Substitutions in a minibinder against an FCP1 homology domain-containing protein

The target is an FCP1 homology domain-containing protein.

Target sequence: MIKVLLFDLSRTLLFPKDINYKGELNKLHKELSTSANYNFLDHFYLDEEILIYLSDFKNKCNLCIFTSGSIQNAPEIRSRLDEVFERIYSAEEIGFGKKDMESYKFITEDLKVEPREILFVDDSVDNVDTAKSAGLNAITYTSFIKLKEDLEAVLPSN

Starting binder sequence: DRDIERFYRRYRESSRRFRDRMKELRASGGDSDLVEFIRRIMFLLYRLRREARGFTPEELDAIFEYVDRIEEKVEEYIEREERQ

Here is the predicted structure of the unmutated complex.
């Protein structure tokens, strides 16, 4: 039984406004943060449809984020993320990357659940494969429609 | 404040060194008990970091001192085993 939904942030919940930007959101955020003229919301947006949908699952399971860096700390988004997610993990803070099984073991132990009780959602197939190798359930995020189908298959309504 | 930010910086540096040592030990077929000990230290330090705001500056400094001593002992142990 799934007790935890563990979501990637970048390109799963938080997106670049420039659809042609193919780089890392954490890196871009870090680079732009050295400028006094940086406006976070000119570059990034949270997908509110996903967040509203996920909020309906709070009575069924624990909602958590596993991100790579520090973009989750931007004041423009942090309060909204804290409203939806009970805990936010960062690979940078844990010390193991998302392609290292140790990060998933850390998170599993911190949450005091079994690996199979976590469903990990990430847009990177490599990250999903790593989570599976650590014993987690995991799916690749491709679209909100597909996410809804996948979650309803795993977390059926009462 | 400056004390908590200094602690976070020290934590990141120590965590990186422990992780790198773990990976080196695994790659060389090193002592699996030592690898597990380092992993447990990193996990406890991560949880301690999360609670860092509940400590006084003196307590944070003491934590840094213990972390440094643990790392020194780990390195001494590795050097001893490599000379065998």
């Amino acid at each position: 039984m799934i007790k935890v939904l563990l979501f990637d942030l970048s390109r799963t919940l938080l997106f670049p406004k420039d659809i042609n930007y193919k780089g890392e959101l954490n890196k871009l955020h870090k680079e732009l943060s050295t400028s006094a003229n940086y406006n976070f919301l000119d570059h990034f947006y949270l997908d509110e449809e996903i967040l509203i949908y996920l909020s309906d699952f709070k009575n069924k399971c624990n909602l958590c984020i596993f991100t790579s860096g520090s973009i989750q700390n931007a004041p423009e988004i942090r309060s909204r993320l804290d409203e939806v997610f009970e805990r936010i993990y960062s690979a940078e803070e844990i010390g193991f990357g998302k392609k290292d099984m140790e990060s998933y073991k850390f998170i599993t132990e911190d949450l005091k659940v079994e690996p199979r009780e976590i469903l990990f959602v990430d847009d990177s197939v490599d990250n999903v494969d790593t989570a599976k190798s650590a014993g987690l359930n995991a799916i690749t995020y491709t679209s909100f429609i597909k996410l809804k189908e996948d979650l309803e298959a795993v977390l059926p309504s009462n | 404040d400056r004390d908590i930010e200094r602690f976070y910086r020290r934590y990141r540096e120590s965590s990186r060194r422990f992780r790198d040592r773990m990976k080196e030990l695994r790659a060389s077929g090193g002592d699996s008990d030592l690898v597990e000990f380092i992993r447990r230290i990193m996990f406890l330090l991560y949880r301690l970091r999360r609670e860092a705001r509940g400590f006084t500056p003196e307590e944070l400094d003491a934590i840094f001192e213990y972390v440094d001593r643990i790392e020194e002992k780990v390195e001494e142990y590795i050097e001893r085993e490599e000379r065998q």

All structures and effects described here are computed predictions, scored at the binding interface, rather than measurements.

Trial 1 makes Y46F and R50L in the starting binder, which is the reference until a variant surpasses it. On the binder's second helix, Y46 packs against target Y89, E93, I94 and F106, while R50 forms a salt bridge with target D110 near the like-charged R87. The variant underperforms in silico and is dropped. F46 keeps most of the packing, trading E93 for D110, but L50 only grazes the target. The missing hydroxyl, the missing salt bridge or both may be responsible.

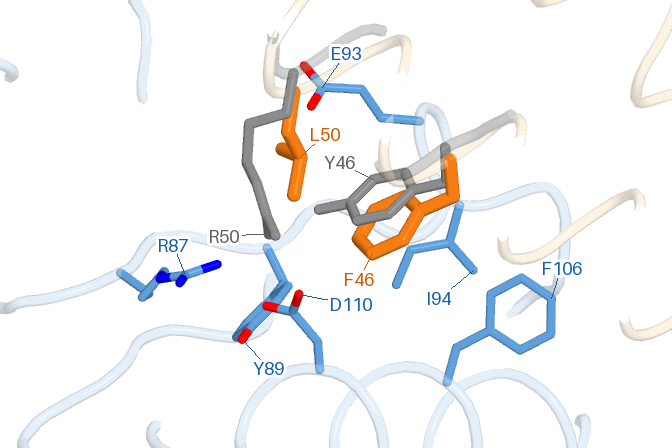
Y46F and R50L beside target R87, Y89, E93, I94, F106 and D110, with old side chains gray, new ones orange and target residues blue. In every panel, a dashed line is a polar contact in that particular model; only those that persist from model to model count as bonds in the text.

Trial 2 combines F43H with Y46Q. Binder F43 rests on target F106, E109 and D110, one helical turn from Y46. The predicted loss is large, and the reference stands. No reliable binding pose emerges, possibly because two polar replacements cover the hydrophobic patch around target F106 poorly.

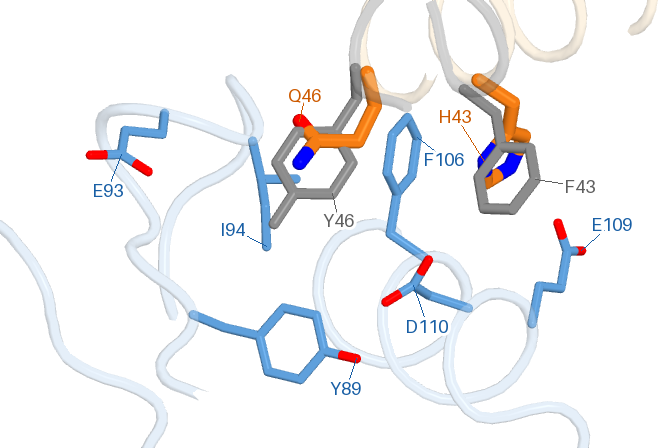
Y46Q and F43H, overlaid on the earlier design's pose, with target Y89, E93, I94, F106, E109 and D110.

Trial 3 introduces L34F and R39F in the second helix. L34 has no stable target contact, whereas R39 lies against target E102 and pairs with E109. Predicted binding is improved, and this variant becomes the reference. F39 packs against target F96, E102, K105 and F106, and binder E36 gains a salt bridge to K105. Since F34 stays off the interface, the new aromatic packing is the likelier cause, although neither substitution is tested alone.

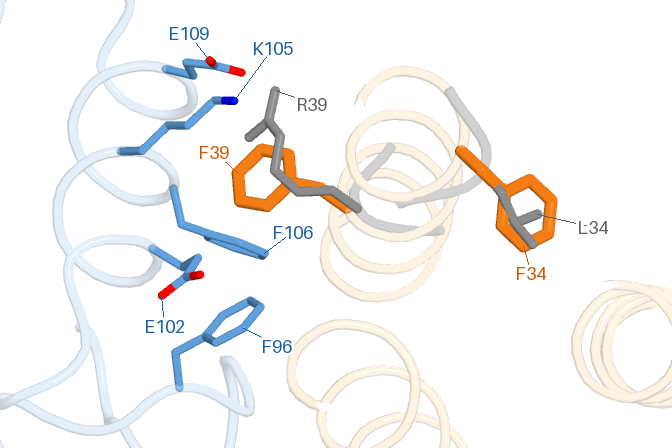
R39F and L34F with target F96, E102, K105, F106 and E109.

Trial 4 pairs R40Q with F43L. Binder R40 bridges to target E109 but sits near the positive K105, and F43 covers target F106, E109 and D110. The pair is superior by the score and is carried forward. Q40 hydrogen-bonds to E109, L43 retains F106 and D110, and binder R47 gains a hydrogen bond to the E109 backbone. Relief of repulsion from K105 may contribute, as may a better fit of the smaller leucine.

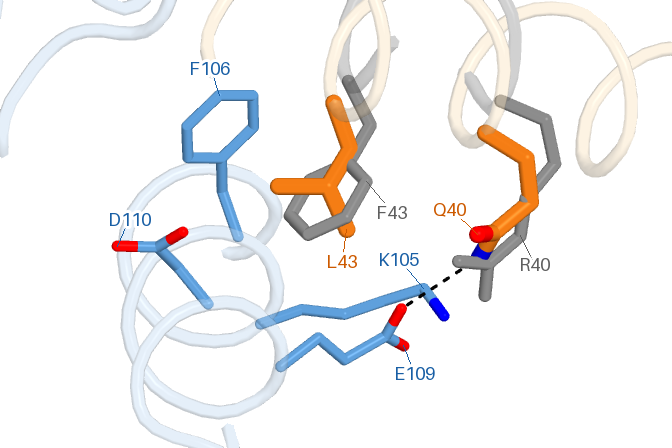
F43L and R40Q with target K105, F106, E109 and D110.

Trial 5 makes F39L, Y46H, R47K and R50Q. Binder F39 and Y46 both pack around target F106. R47 and R50 each form a salt bridge with target D110, and R47 also bonds to the backbone of E109 and D110. This variant is far inferior by the score and is discarded. Its placement on the target is uncertain. Aromatic packing and polar anchoring are altered together, so no single cause can be assigned.

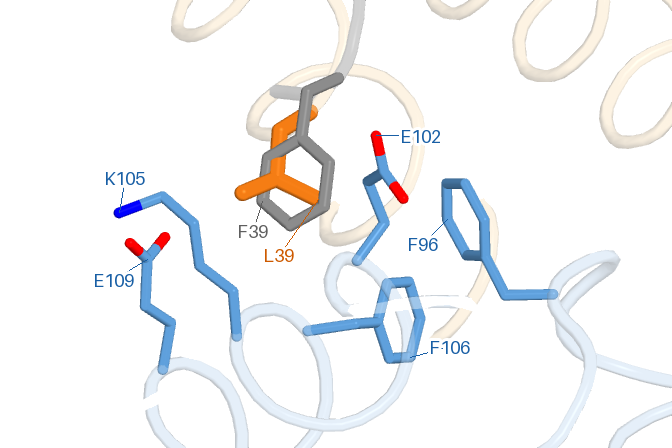
F39L with target F96, E102, K105, F106 and E109.

In trial 6 the substitutions are R26E and Y66K. R26, on the binder's first helix, forms a salt bridge with target E102, while Y66, on the third, makes no lasting contact. Predicted binding is essentially unchanged, so the reference is kept. E26 places a negative charge near E102, binder M22 now packs against that residue, and K66 stays clear. The salt bridge appears dispensable despite the charge reversal.

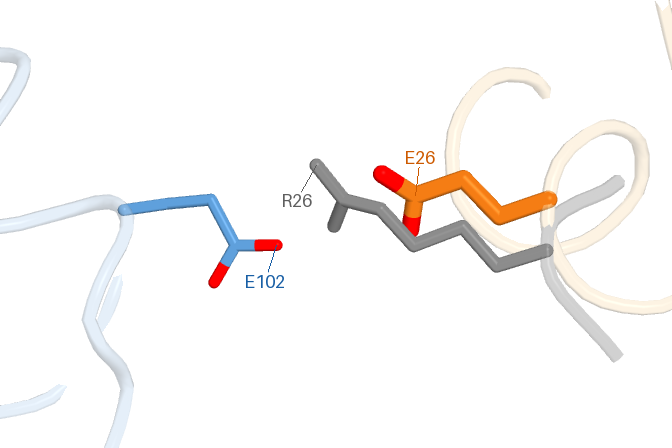
R26E with target E102.

Trial 7 joins Y11H to Y46A. Binder Y11 packs against target E93 and hydrogen-bonds to its backbone, and Y46 lies on target Y89, I94 and F106. The variant underperforms badly in silico and is set aside. The prediction gives no dependable pose. Alanine would leave the space of the Y46 ring empty, though Y11H may share the responsibility.

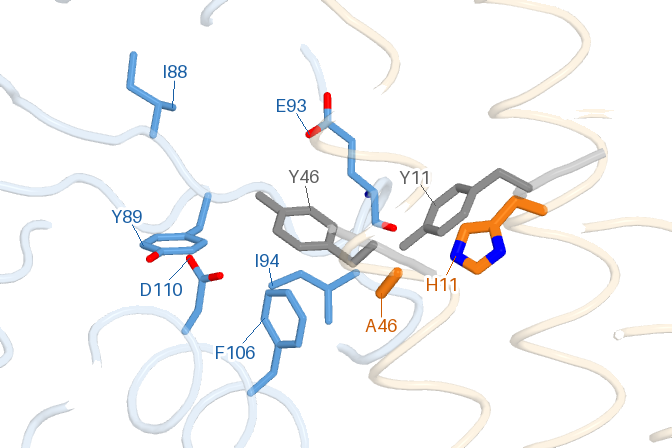
Y46A and Y11H with target I88, Y89, E93, I94, F106 and D110.

Trial 8 introduces R17F, M22Y and K23F in the first helix and R49F in the second. In the reference, R17 and K23 lack stable contacts, M22 touches target F96, and R49 packs against and pairs with target E93. The result is a predicted gain, and all four substitutions enter the reference. Y22 packs against target F96 and E102 and hydrogen-bonds to the latter, while F23 covers F96, D100 and E102. F49 stays on E93 without the salt bridge, and F17 makes no contact. Fuller burial of F96 is a plausible explanation, but the contributions are not separated.

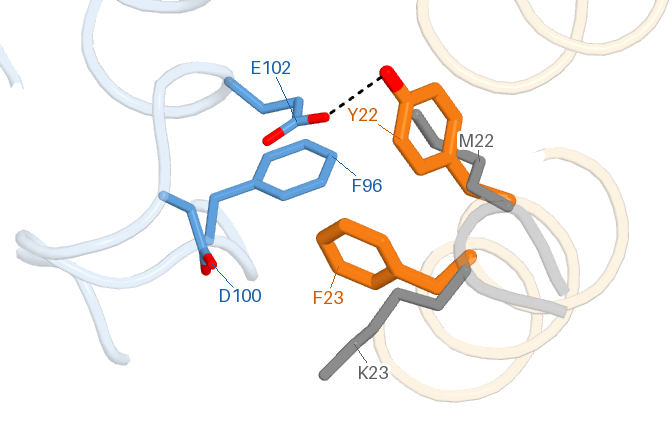
M22Y and K23F with target F96, D100 and E102.

Trial 9 tests S15W and M42W. Binder S15 brushes target E93, I94 and G95, and M42 packs against target F96. Predicted binding is sharply reduced, and neither substitution is retained. W15 packs against I94 and G95 and bonds to the backbone of E93 and I94, while W42 lies on G95 and F96. These added contacts do not explain the loss, though two bulky rings may crowd the same loop.

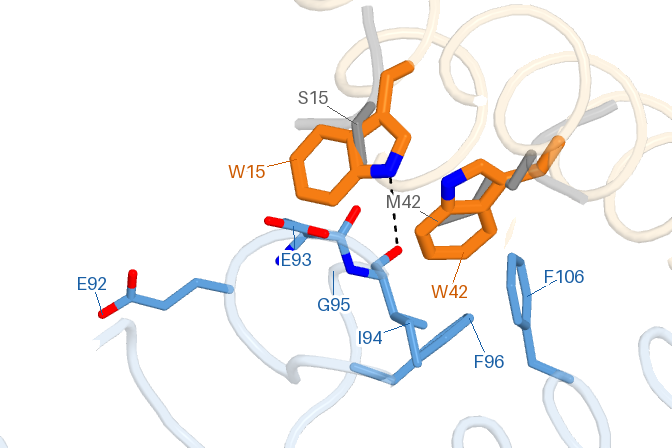
M42W and S15W with target E92, E93, I94, G95, F96 and F106.

Trial 10 makes S15A and R47Y. S15 only skims the target around I94, while R47, near target K112, holds D110 by a salt bridge and the E109 and D110 backbone by hydrogen bonds. The variant is inferior by the score, leaving the reference in place. Neither new residue keeps a stable contact. Losing the arginine's polar network probably matters more than losing the serine's light touch.

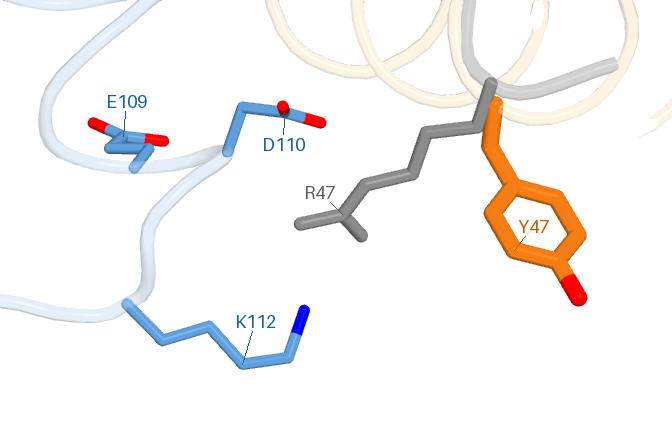
R47Y with target E109, D110 and K112.

Trial 11 combines R26K with D68E. Binder R26 pairs with target E102, and D68, on the third helix, has no steady partner. There is no clear predicted gain or loss, and the reference remains. K26 preserves the salt bridge and E68 stays out of contact, as expected for such conservative exchanges.

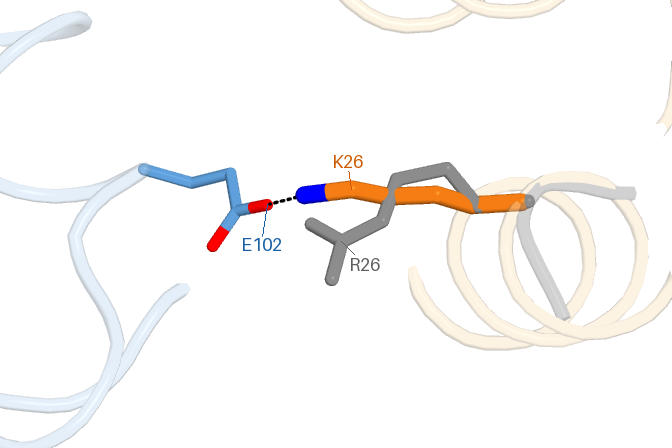
R26K with target E102.

Trial 12 introduces S14A and P57E, in the binder's first and third helices, where neither original residue engages the target. The variant performs about equally in silico and is not adopted. The replacements make no contacts either, which likely accounts for the indifference.

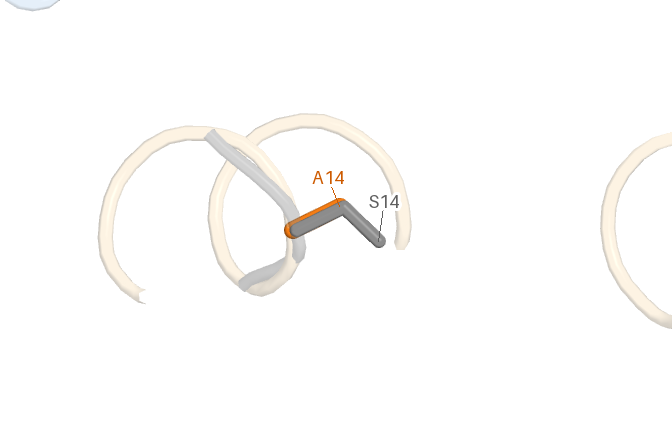
S14A, with no target residue close enough to be drawn.

Trial 13 makes Y22E, E36D, L43V and R47Q. Binder Y22 contacts target F96 and E102, E36 pairs with K105, L43 covers F106, E109 and D110, and R47 anchors to E109 and D110. A large predicted loss follows, and the reference is unaltered. D36 keeps its salt bridge, but E22 gives up its packing and faces the like-charged E102, while binder F23 loses F96 and E102. V43 reaches only F106, and Q47 keeps just a hydrogen bond to D110. Thinner packing and weaker polar contacts probably act together.

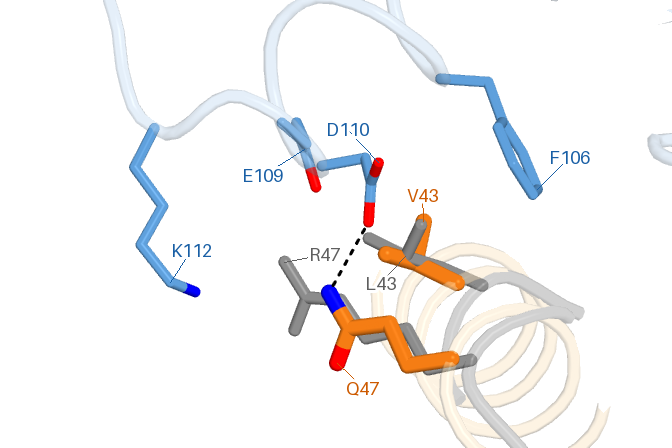
L43V and R47Q with target F106, E109, D110 and K112.

Trial 14 tests R2A, G30A, M42R and G54S. Of these binder residues, only M42 steadily touches the target, at F96. The variant is markedly inferior by the score and is dropped. R42 bonds to the backbone of target I94 but no longer packs against F96, and the other replacements make no contact. A charged side chain may fit this nonpolar site poorly, although effects of the glycine substitutions on the fold cannot be excluded.

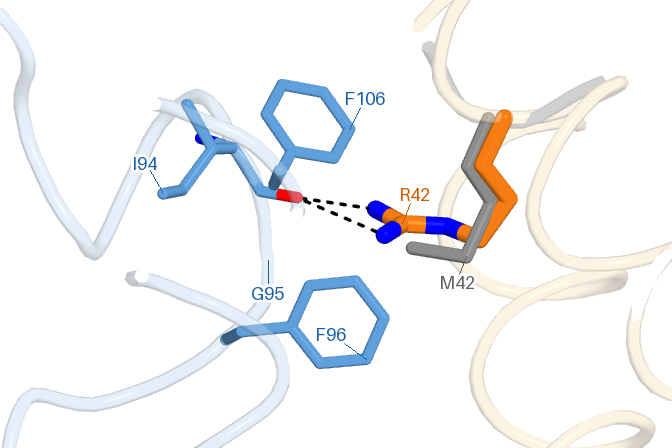
M42R with target I94, G95, F96 and F106.

In trial 15, I38V and Y66E alter residues of the binder's second and third helices that lack stable target contacts. Predicted binding stays about level, and the reference is retained. V38 and E66 also remain off the interface, suggesting that both positions have some latitude.

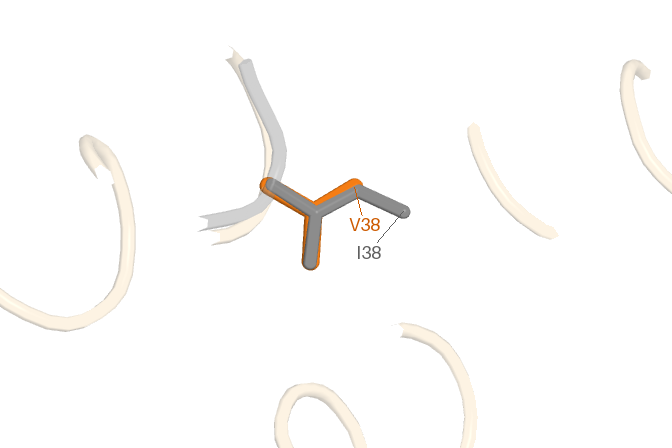
I38V, with no target residue close enough to be drawn.

Trial 16 pairs Y22H with Y46K. Binder Y22 packs against target F96 and bonds to E102, while Y46 covers target Y89, E93, I94 and F106. Predicted binding is greatly reduced, and the variant is not kept. No trustworthy pose is found, plausibly because both of the target's hydrophobic patches lose a tyrosine ring at once.

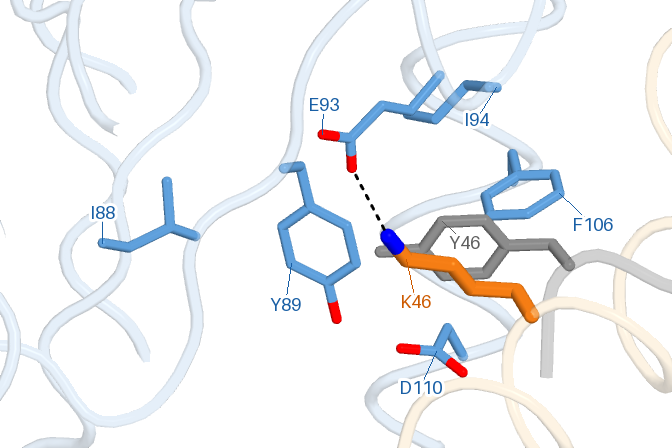
Y46K with target I88, Y89, E93, I94, F106 and D110.

The best design is the reference from trial 8, carrying R17F, M22Y, K23F, L34F, R39F, R40Q, F43L and R49F. It far outperforms the starting binder in silico, and its interface is predicted with confidence.

Final binder sequence: DRDIERFYRRYRESSRFFRDRYFELRASGGDSDFVEFIFQIMLLLYRLFREARGFTPEELDAIFEYVDRIEEKVEEYIEREERQ

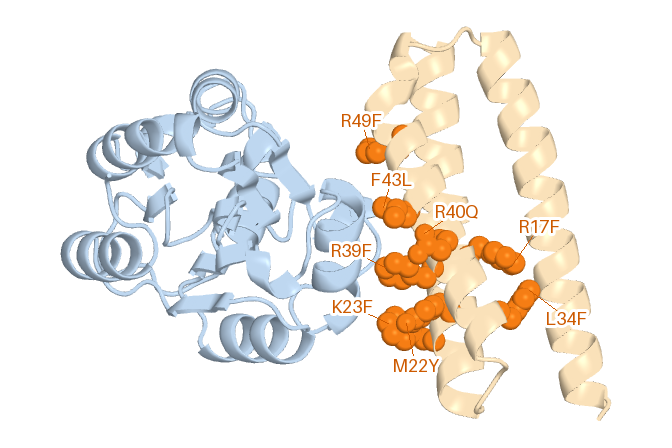
The final complex, with the target pale blue, the binder pale orange and side chains that differ from the start as orange spheres.

The predictions favor a binder that covers target Y89, I94, F96 and F106 with well-fitted hydrophobic side chains: aromatic rings at binder positions 22, 23 and 39, methionine at 42, leucine at 43 and tyrosine at 46. Every variant replacing Y46 fares worse, especially those without a six-membered ring there, though each carries other substitutions too. Around this core, the favored polar contacts are binder R47 and R50 to target D110, Q40 to E109, E36 to K105, and Y11 to the E93 backbone. The charge at binder position 26 appears to matter little. The predictions argue against small or more polar replacements for the core residues, giving up R47, arginine at 42, and tryptophans at both 15 and 42.